The target is a THIF-type NAD/FAD binding fold domain-containing protein from Alloscardovia omnicolens.

Target sequence: MQKICSSTKVTILGLGTAGSYAIELLSKIGISNFVIIDYGIVEKKNLISQNYVTNDIGQYKVNCLLQKYPSLKITPIIHKVKNYNDLKQILDEHPTNYLLTNADDSSLIIETIGKIFTDFPHIKIIESGYNISEVQADLITKENAHYFKNQFENLKNSSLIMVILKD

Starting nanobody, numbered sequentially along the chain: EVQLVESGGGVVQPGGSLRLSCAASGFTFSTKFMYWYRQAAGIERELIASISSNGRPKYVKSVKGRFTISRDNSENTMYLQMNSLRAEDTGLYYCATIARGASRELMTQHWGQGTLVTVSS

Here is the predicted structure of the unmutated complex.
Amino acid sequence: MQKICSSTKVTILGLGTAGSYAIELLSKIGISNFVIIDYGIVEKKNLISQNYVTNDIGQYKVNCLLQKYPSLKITPIIHKVKNYNDLKQILDEHPTNYLLTNADDSSLIIETIGKIFTDFPHIKIIESGYNISEVQADLITKENAHYFKNQFENLKNSSLIMVILKD
Amino acid sequence: EVQLVESGGGVVQPGGSLRLSCAASGFTFSTKFMYWYRQAAGIERELIASISSNGRPKYVKSVKGRFTISRDNSENTMYLQMNSLRAEDTGLYYCATIARGASRELMTQHWGQGTLVTVSS
Repeated sequence: MQKICSSTKVTILGLGTAGSYAIELLSKIGISNFVIIDYGIVEKKNLISQNYVTNDIGQYKVNCLLQKYPSLKITPIIHKVKNYNDLKQILDEHPTNYLLTNADDSSLIIETIGKIFTDFPHIKIIESGYNISEVQADLITKENAHYFKNQFENLKNSSLIMVILKD
Repeated sequence: EVQLVESGGGVVQPGGSLRLSCAASGFTFSTKFMYWYRQAAGIERELIASISSNGRPKYVKSVKGRFTISRDNSENTMYLQMNSLRAEDTGLYYCATIARGASRELMTQHWGQGTLVTVSS
């Protein structure tokens, strides 16, 4: 059994359905160093599918998850990431090995995939998505980014919830 | 400008008590979660206690039952009552919050300079 590198850092962009559970799931495979980014407030509707409880209502999602996992090293950032430059500012200050994205904005994902590997050539992106019939996650790297950028561009024109099919 | 100033640290024998204070300014204290971290020599800072804007506390297992976090929104001050202190509680104690800096649109973590607690026999 090999010990997972304690310096591995995962940045989670978006603390909705996938992102709010990701901290616990990744911690079980040995990740203990996180940056979490969301600007949202917990609402009653979030309790159905997201990792929040009734007492969290009305509070920033970032605060709730930082408080929930005190034994993990969590760097909290409350910010609405609207474009790649917002994200780059955070990544410059908080270098990361993996970026887990849960954003519903296909324009942000397309821009990010088009630019991020120039600035951070070794970063790995885990993009989660779902549609009516499936849930999936994709690994996006410098080497396969063009494939996923084309897929996002096609989905953007079809008005669908993003679904990323892996080769 | 966000300012957090810890006080109340000192030297105490095992089993003793200390009360730490964190005076806050430069942000709206009553709407922010407040956090206590500690840092032992050679170790990264670790979160030990937190308190929500409406006063709901949480603790790590190693301090639960011994430490009590509280806040006074009228005085912009957070407290940590530390009882039954042990040698492993020795370290630099920081208060922290997530707030907007003076020139930034985003809210990030801000720290005080820390107050030293030494538990020695």

All structures and changes in binding described here were predicted by computation, and none was measured in the laboratory.

## Variant 1: L106Y

With L106Y in CDR3, predicted binding went up sharply. The original leucine had rested against target His79. Tyrosine kept that contact, extended to target Ile77 and Ile90, and formed hydrogen bonds with Glu93 and His94. Nearby, binder Thr108 gained a hydrogen bond to the backbone of target Pro76. The broad ring probably covered this partly hydrophobic patch more fully than leucine could. The variant became the template, the best design so far and the basis for further mutations.

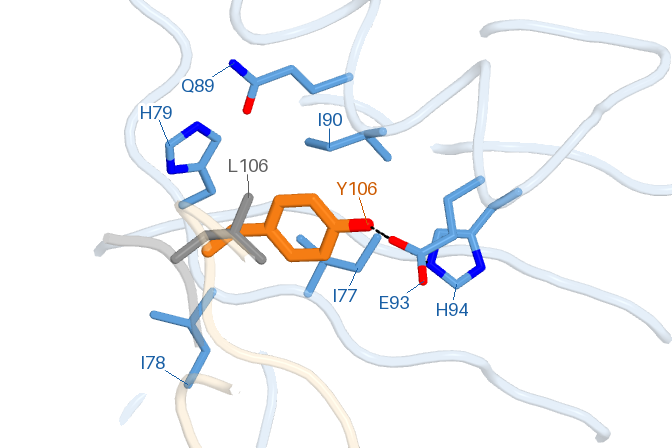
L106Y, with the old side chain in gray, the new one in orange, and target residues including Ile77, His79, Ile90, Glu93 and His94 in blue. In every panel, a dashed line is a polar contact in that particular model; the text counts only contacts that most of the models share.

## Variant 2: Y59F and Y106R

Together, Y59F and Y106R made for a far worse predicted binder than the template. Binder Tyr59, in CDR2, had only grazed target Pro70, whereas Tyr106 had been extensively engaged. The variant could not be placed reliably on the target. Loss of the ring at 106 was the likelier cause, but the two mutations were not separated, and neither was kept.

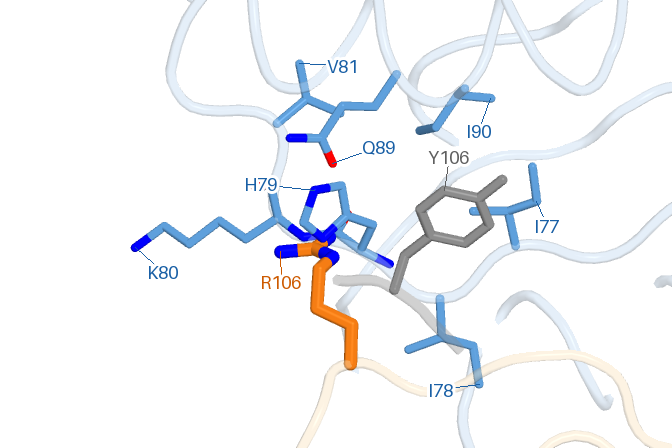
Y106R overlaid on the template's pose, near target Ile77, His79 and Ile90.

## Variant 3: F33V and Q109M

In the variant carrying F33V and Q109M, the modelled association with the target was stronger than in the template. In CDR1, Phe33 had lain against target Gln59, Asn63 and Gln67, which the smaller valine scarcely reached. Target Gln67 gained a contact with binder Tyr35, while losing its contact with Lys58, its hydrogen bond with Ser50 and a backbone hydrogen bond with Arg56.

In CDR3, Met109 sat against target Pro76 as glutamine had, and its nonpolar side chain may have suited the proline ring better. Neither mutation could be credited alone, and both passed into the new template.

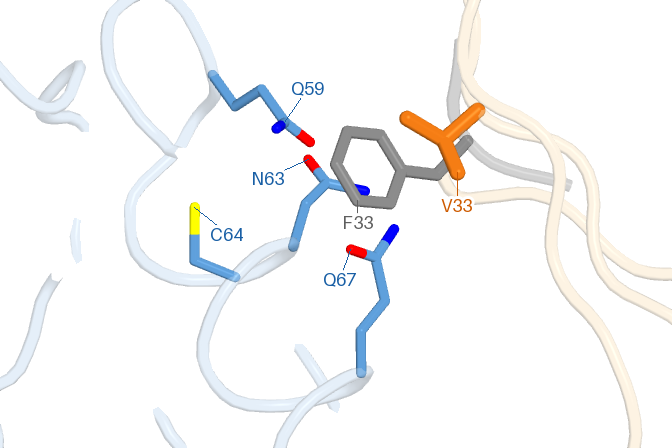
F33V beside target Gln59, Asn63, Cys64 and Gln67.

## Variant 4: I98R

For I98R, binding was expected to fall steeply. Ile98, in CDR3, had made hydrophobic contacts with target Pro76 and Ile78, and no dependable complex emerged with arginine in its place. A long, charged side chain was presumably a poor match for the shape and chemistry of this nonpolar spot. The template kept Ile98.

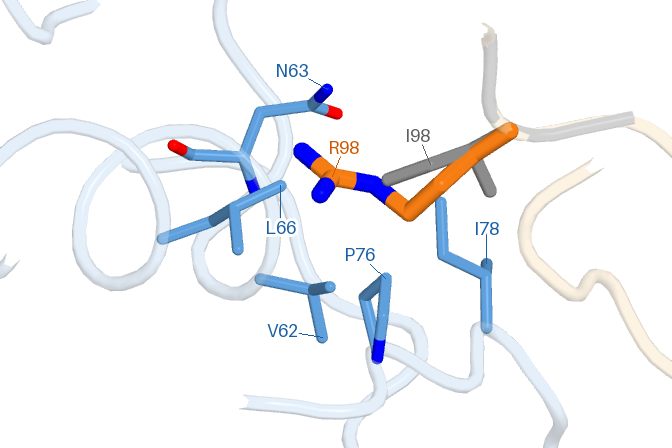
I98R superimposed on the template's pose, near target Leu66, Pro76 and Ile78.

## Variant 5: S50A

With S50A, predicted binding went down markedly. Ser50, in CDR2, had only brushed target Gln67 in the template, yet removing its hydroxyl left the binder's position uncertain. So slight a contact did not explain so large an effect. Serine was retained.

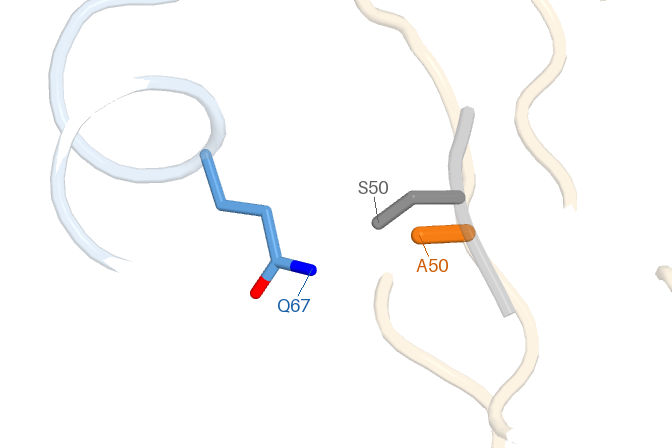
S50A next to target Gln67.

## Variant 6: S50D

S50D made for a much poorer binder in the prediction. Aspartate brought extra bulk and a negative charge to the edge of target Gln67, and the model found no convincing way to dock the variant. Since alanine had also fared badly, the position may need a side chain that is small, neutral and polar. The template was unchanged.

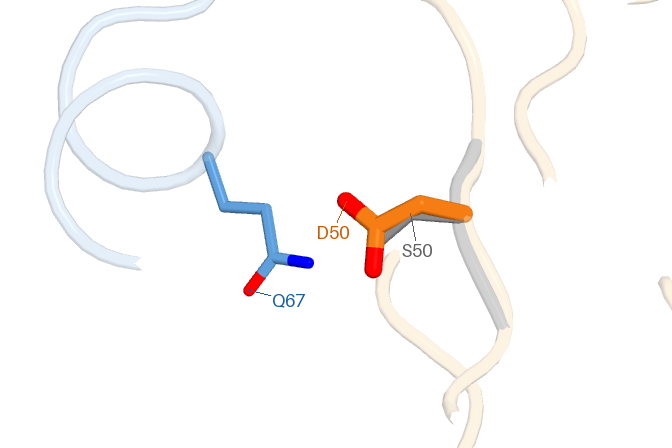
S50D laid over the template's pose, next to target Gln67.

## Variant 7: M107L

In the M107L variant, computed binding was about as strong as in the template. Met107, in CDR3, had met target Ile78 through both packing and a hydrogen bond between the two backbones. Leucine lost the packing but preserved the hydrogen bond, suggesting that this packing was dispensable. With no clear gain, the mutation was not carried forward.

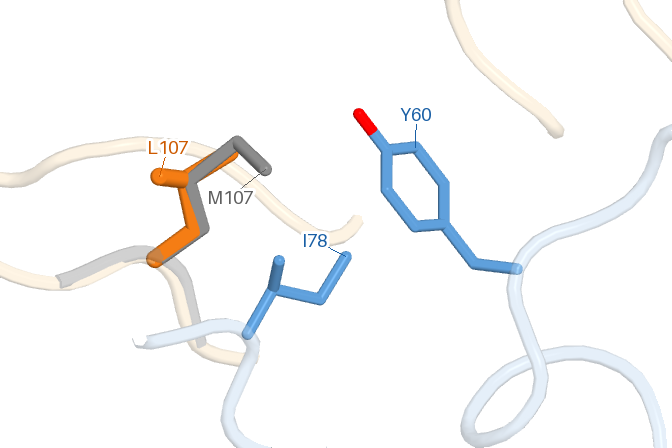
M107L with target Tyr60 and Ile78.

## Variant 8: S50R and Y106K

For S50R combined with Y106K, the model expected binding to fall a long way. Long, positively charged side chains replaced both the small serine near target Gln67 and the ring lying against target Ile77, His79 and Ile90. No trustworthy binding geometry resulted. Either mutation could have been responsible, and both were discarded.

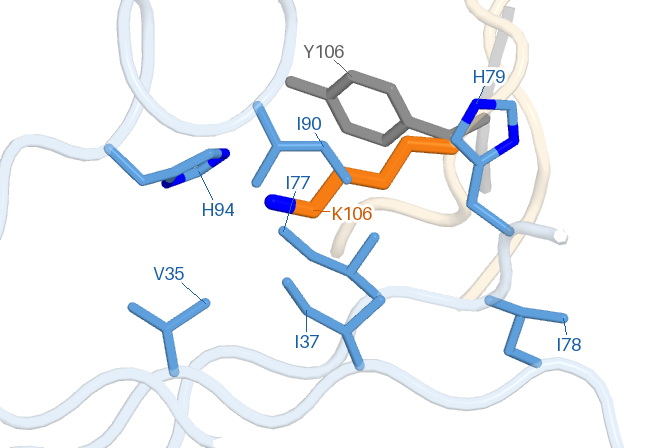
Y106K overlaid on the template's pose, among target Ile77, His79, Ile90 and His94.

## Variant 9: Y106L

When Y106L restored the starting residue, predicted binding went down heavily. The binder gave up the aromatic ring and the hydroxyl suited to hydrogen bonding with target Glu93 and His94, and its placement became unreliable. This mirrored the first variant and showed that tyrosine's advantage persisted alongside binder Val33 and Met109. Tyr106 stayed.

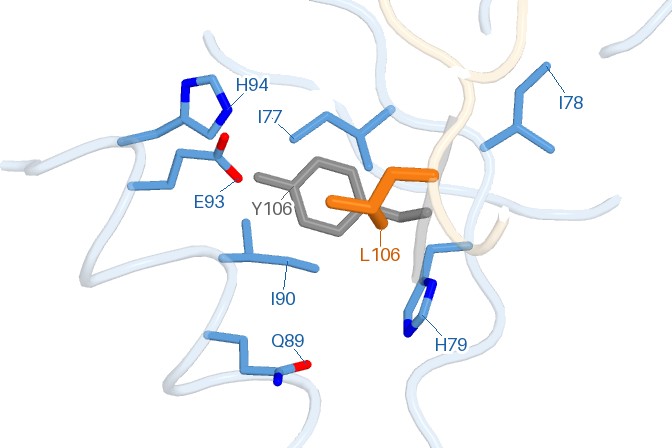
Y106L with target Ile77, His79, Ile90, Glu93 and His94.

## Variant 10: Y35L and T108L

Y35L and T108L together made for a worse predicted binder. Tyr35, in CDR1, had formed a hydrogen bond with target Asn63 and leaned on Leu66 and Gln67, whereas leucine only just reached Leu66. In CDR3, Leu108 lost threonine's hydrogen bond to the backbone of target Pro76 and merely skimmed Pro76 and Ile77.

Binder Ser50 and Lys58 regained their interactions with target Gln67, but this evidently did not compensate. Each mutation removed a hydrogen bond, so the decline could not be assigned to either. The template was retained.

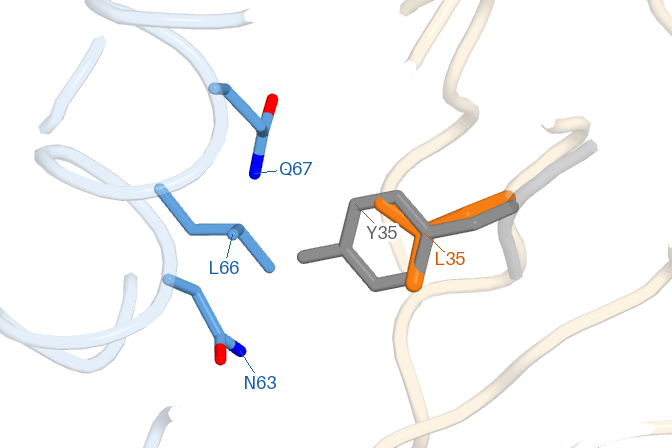
Y35L facing target Asn63, Leu66 and Gln67.

## Variant 11: S50A and Y106L

In the variant combining S50A and Y106L, the predicted interaction was far weaker than in the template. Without the hydroxyl near target Gln67 and the ring against target Ile77, His79 and Ile90, no well-defined complex was obtained. Each mutation had been damaging alone, and neither rescued the other. The pair was dropped.

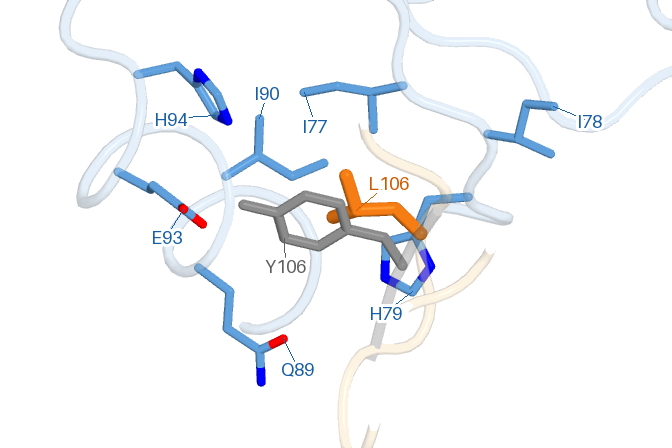
Y106L superimposed on the template's pose, near target Ile77, His79, Ile90 and Glu93.

## Variant 12: Y106T

For Y106T, binding was expected to fall sharply, and the model could not settle on a position for the binder. Threonine has a hydroxyl, but it is probably too short to reach target Glu93 and His94 or to cover Ile77 and Ile90 as tyrosine had. The template kept its tyrosine.

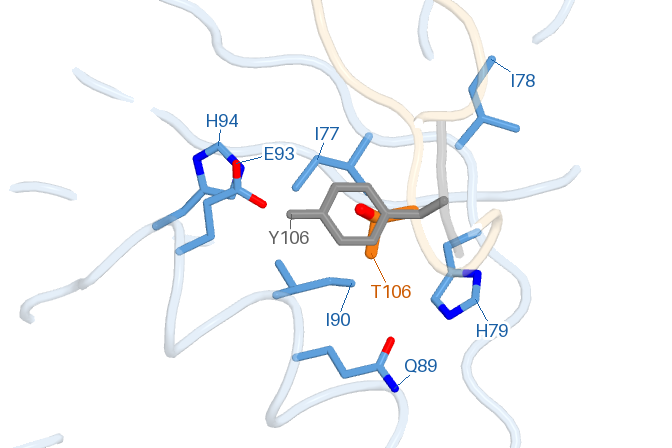
Y106T laid over the template's pose, with target Ile77, Ile90, Glu93 and His94.

## Variant 13: Y106N

With Y106N, computed binding again went down greatly, leaving no reliable structure from which to read new contacts. Asparagine can donate and accept hydrogen bonds, but offers little nonpolar surface to target Ile77 and Ile90. Polarity alone appeared insufficient, and the mutation was set aside.

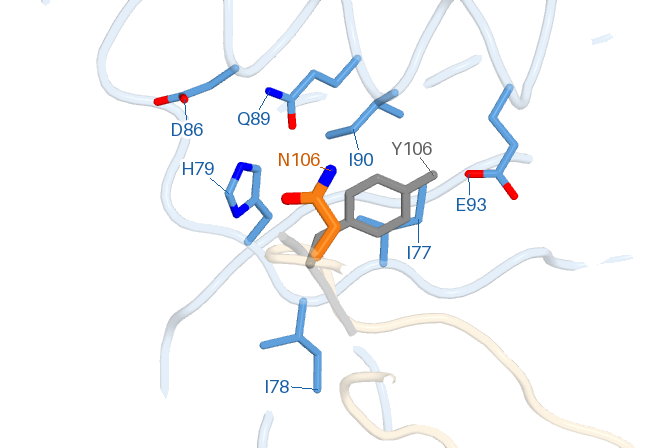
Y106N overlaid on the template's pose, near target Ile77, His79, Gln89 and Ile90.

## Variant 14: M107I

M107I made for a far worse binder in the model. Like methionine, isoleucine lay against target Ile78 and maintained the main-chain hydrogen bond with it, and binder Met109 even gained a contact with target Leu66. The contacts therefore did not account for the loss. Because leucine had been tolerated, one possibility is that isoleucine's branch next to the backbone strained this part of CDR3. Met107 remained.

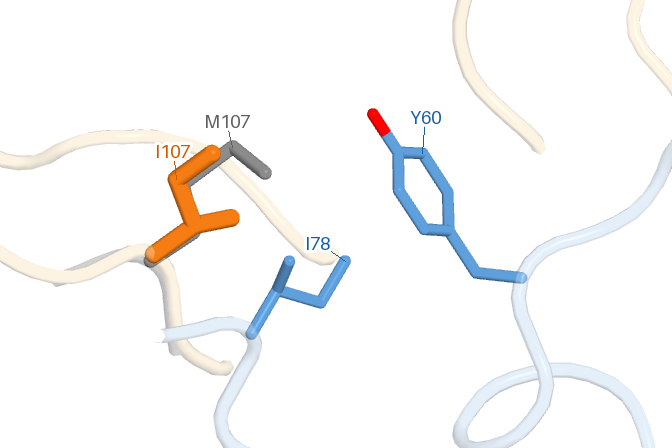
M107I beside target Tyr60 and Ile78.

## Variant 15: Y106Q

In the Y106Q variant, modelled binding was much weaker than in the template, and the arrangement of the complex was uncertain. Glutamine reaches farther than asparagine, but the added length apparently could not replace a flat ring against target Ile77, His79 and Ile90. The template stood.

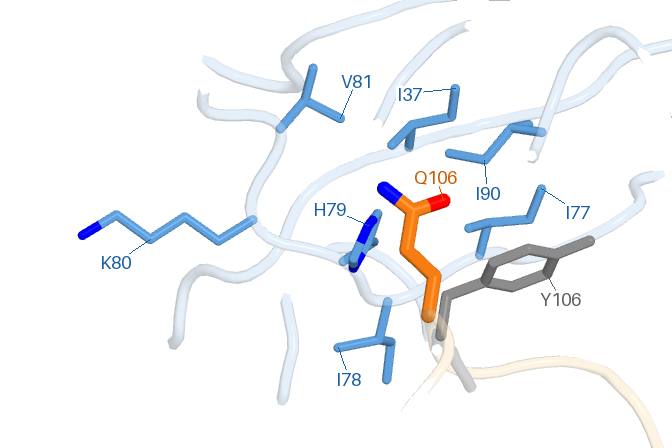
Y106Q superimposed on the template's pose, among target Ile77, Ile78, His79 and Ile90.

## Variant 16: I98L and T108W

For I98L with T108W, the model expected a large fall in binding. The first mutation reshaped the side chain touching target Pro76 and Ile78. The second put a bulky ring where threonine had formed a hydrogen bond to the Pro76 backbone. No credible docking was found and the two effects could not be separated. Neither mutation was adopted.

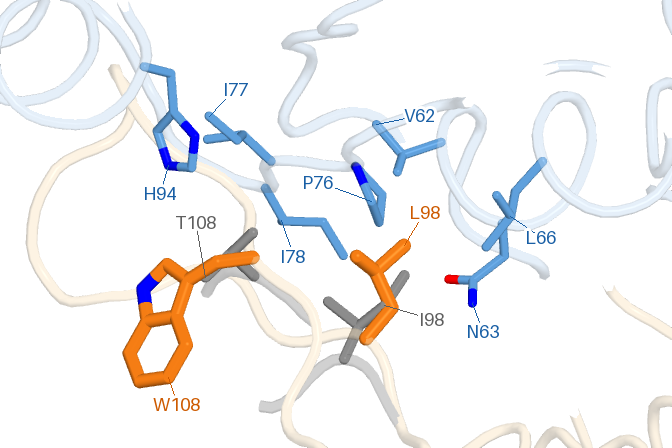
I98L and T108W laid over the template's pose, near target Leu66, Pro76, Ile77 and Ile78.

## Variant 17: I98F

With I98F, predicted binding went down steeply, and the binder could not be positioned with confidence. Phenylalanine is nonpolar, like isoleucine, so hydrophobicity alone did not seem to satisfy target Pro76 and Ile78. Taken with I98R, the result suggested little room for a larger side chain. Ile98 was kept.

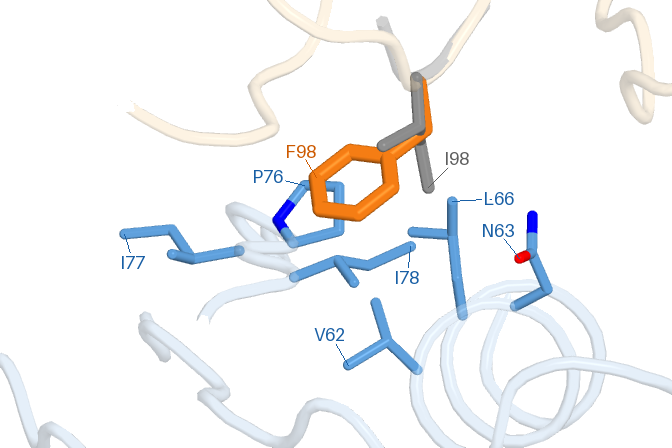
I98F overlaid on the template's pose, with target Val62, Leu66, Pro76 and Ile78.

## Variant 18: Y106W

Y106W made for a better predicted binder than the template. Tryptophan preserved the contacts with target Ile77, His79 and Ile90 and added one with Gln89, while giving up tyrosine's hydrogen bonds to Glu93 and His94. An improvement despite that loss implied that broad aromatic packing mattered more here than those bonds, consistent with the poor showing of every nonaromatic replacement. The mutation was kept.

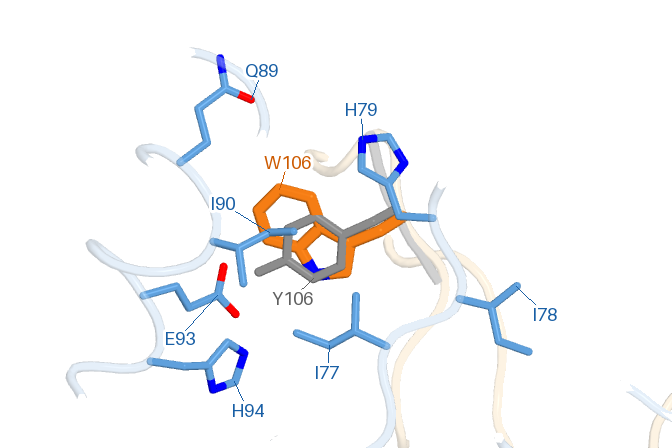
Y106W among target Ile77, His79, Gln89, Ile90, Glu93 and His94.

## The final design and the target's preferences

Variant 18 was the best design overall. It carried F33V, L106W and Q109M relative to the starting nanobody and was predicted to bind far better, with a confidently modelled interface.

Final sequence: EVQLVESGGGVVQPGGSLRLSCAASGFTFSTKVMYWYRQAAGIERELIASISSNGRPKYVKSVKGRFTISRDNSENTMYLQMNSLRAEDTGLYYCATIARGASREWMTMHWGQGTLVTVSS

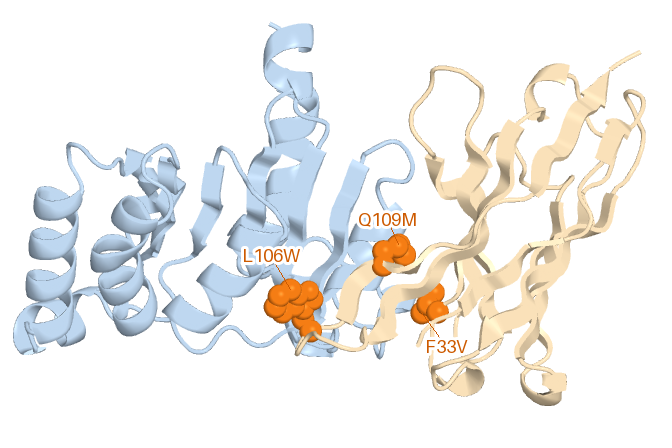
The whole final complex, with the target in pale blue, the binder in pale orange, and the side chains that differ from the start as orange spheres.

Above all, the predictions favored a large aromatic residue at binder position 106, tryptophan ahead of tyrosine, to cover target Ile77, His79 and Ile90. Elsewhere in CDR3, they favored isoleucine at 98 against target Pro76 and Ile78, and methionine or leucine at 107, where the backbone paired with that of target Ile78. Binder Arg104 formed a salt bridge with target Glu93 in the final model, although its contribution was not tested.

Two further preferences rested on paired mutations. Binder Tyr35 and Thr108, hydrogen bonded to target Asn63 and the Pro76 backbone respectively, were preferred to two leucines. Binder Val33 and Met109, lying against the same two target residues, were together preferred to phenylalanine and glutamine.

The predictions argued against aliphatic or small polar residues and glutamine at binder position 106, and probably lysine and arginine too. They also disfavored arginine or phenylalanine at 98 and isoleucine at 107. Binder Ser50 was best left in place, however little it appeared to touch the target.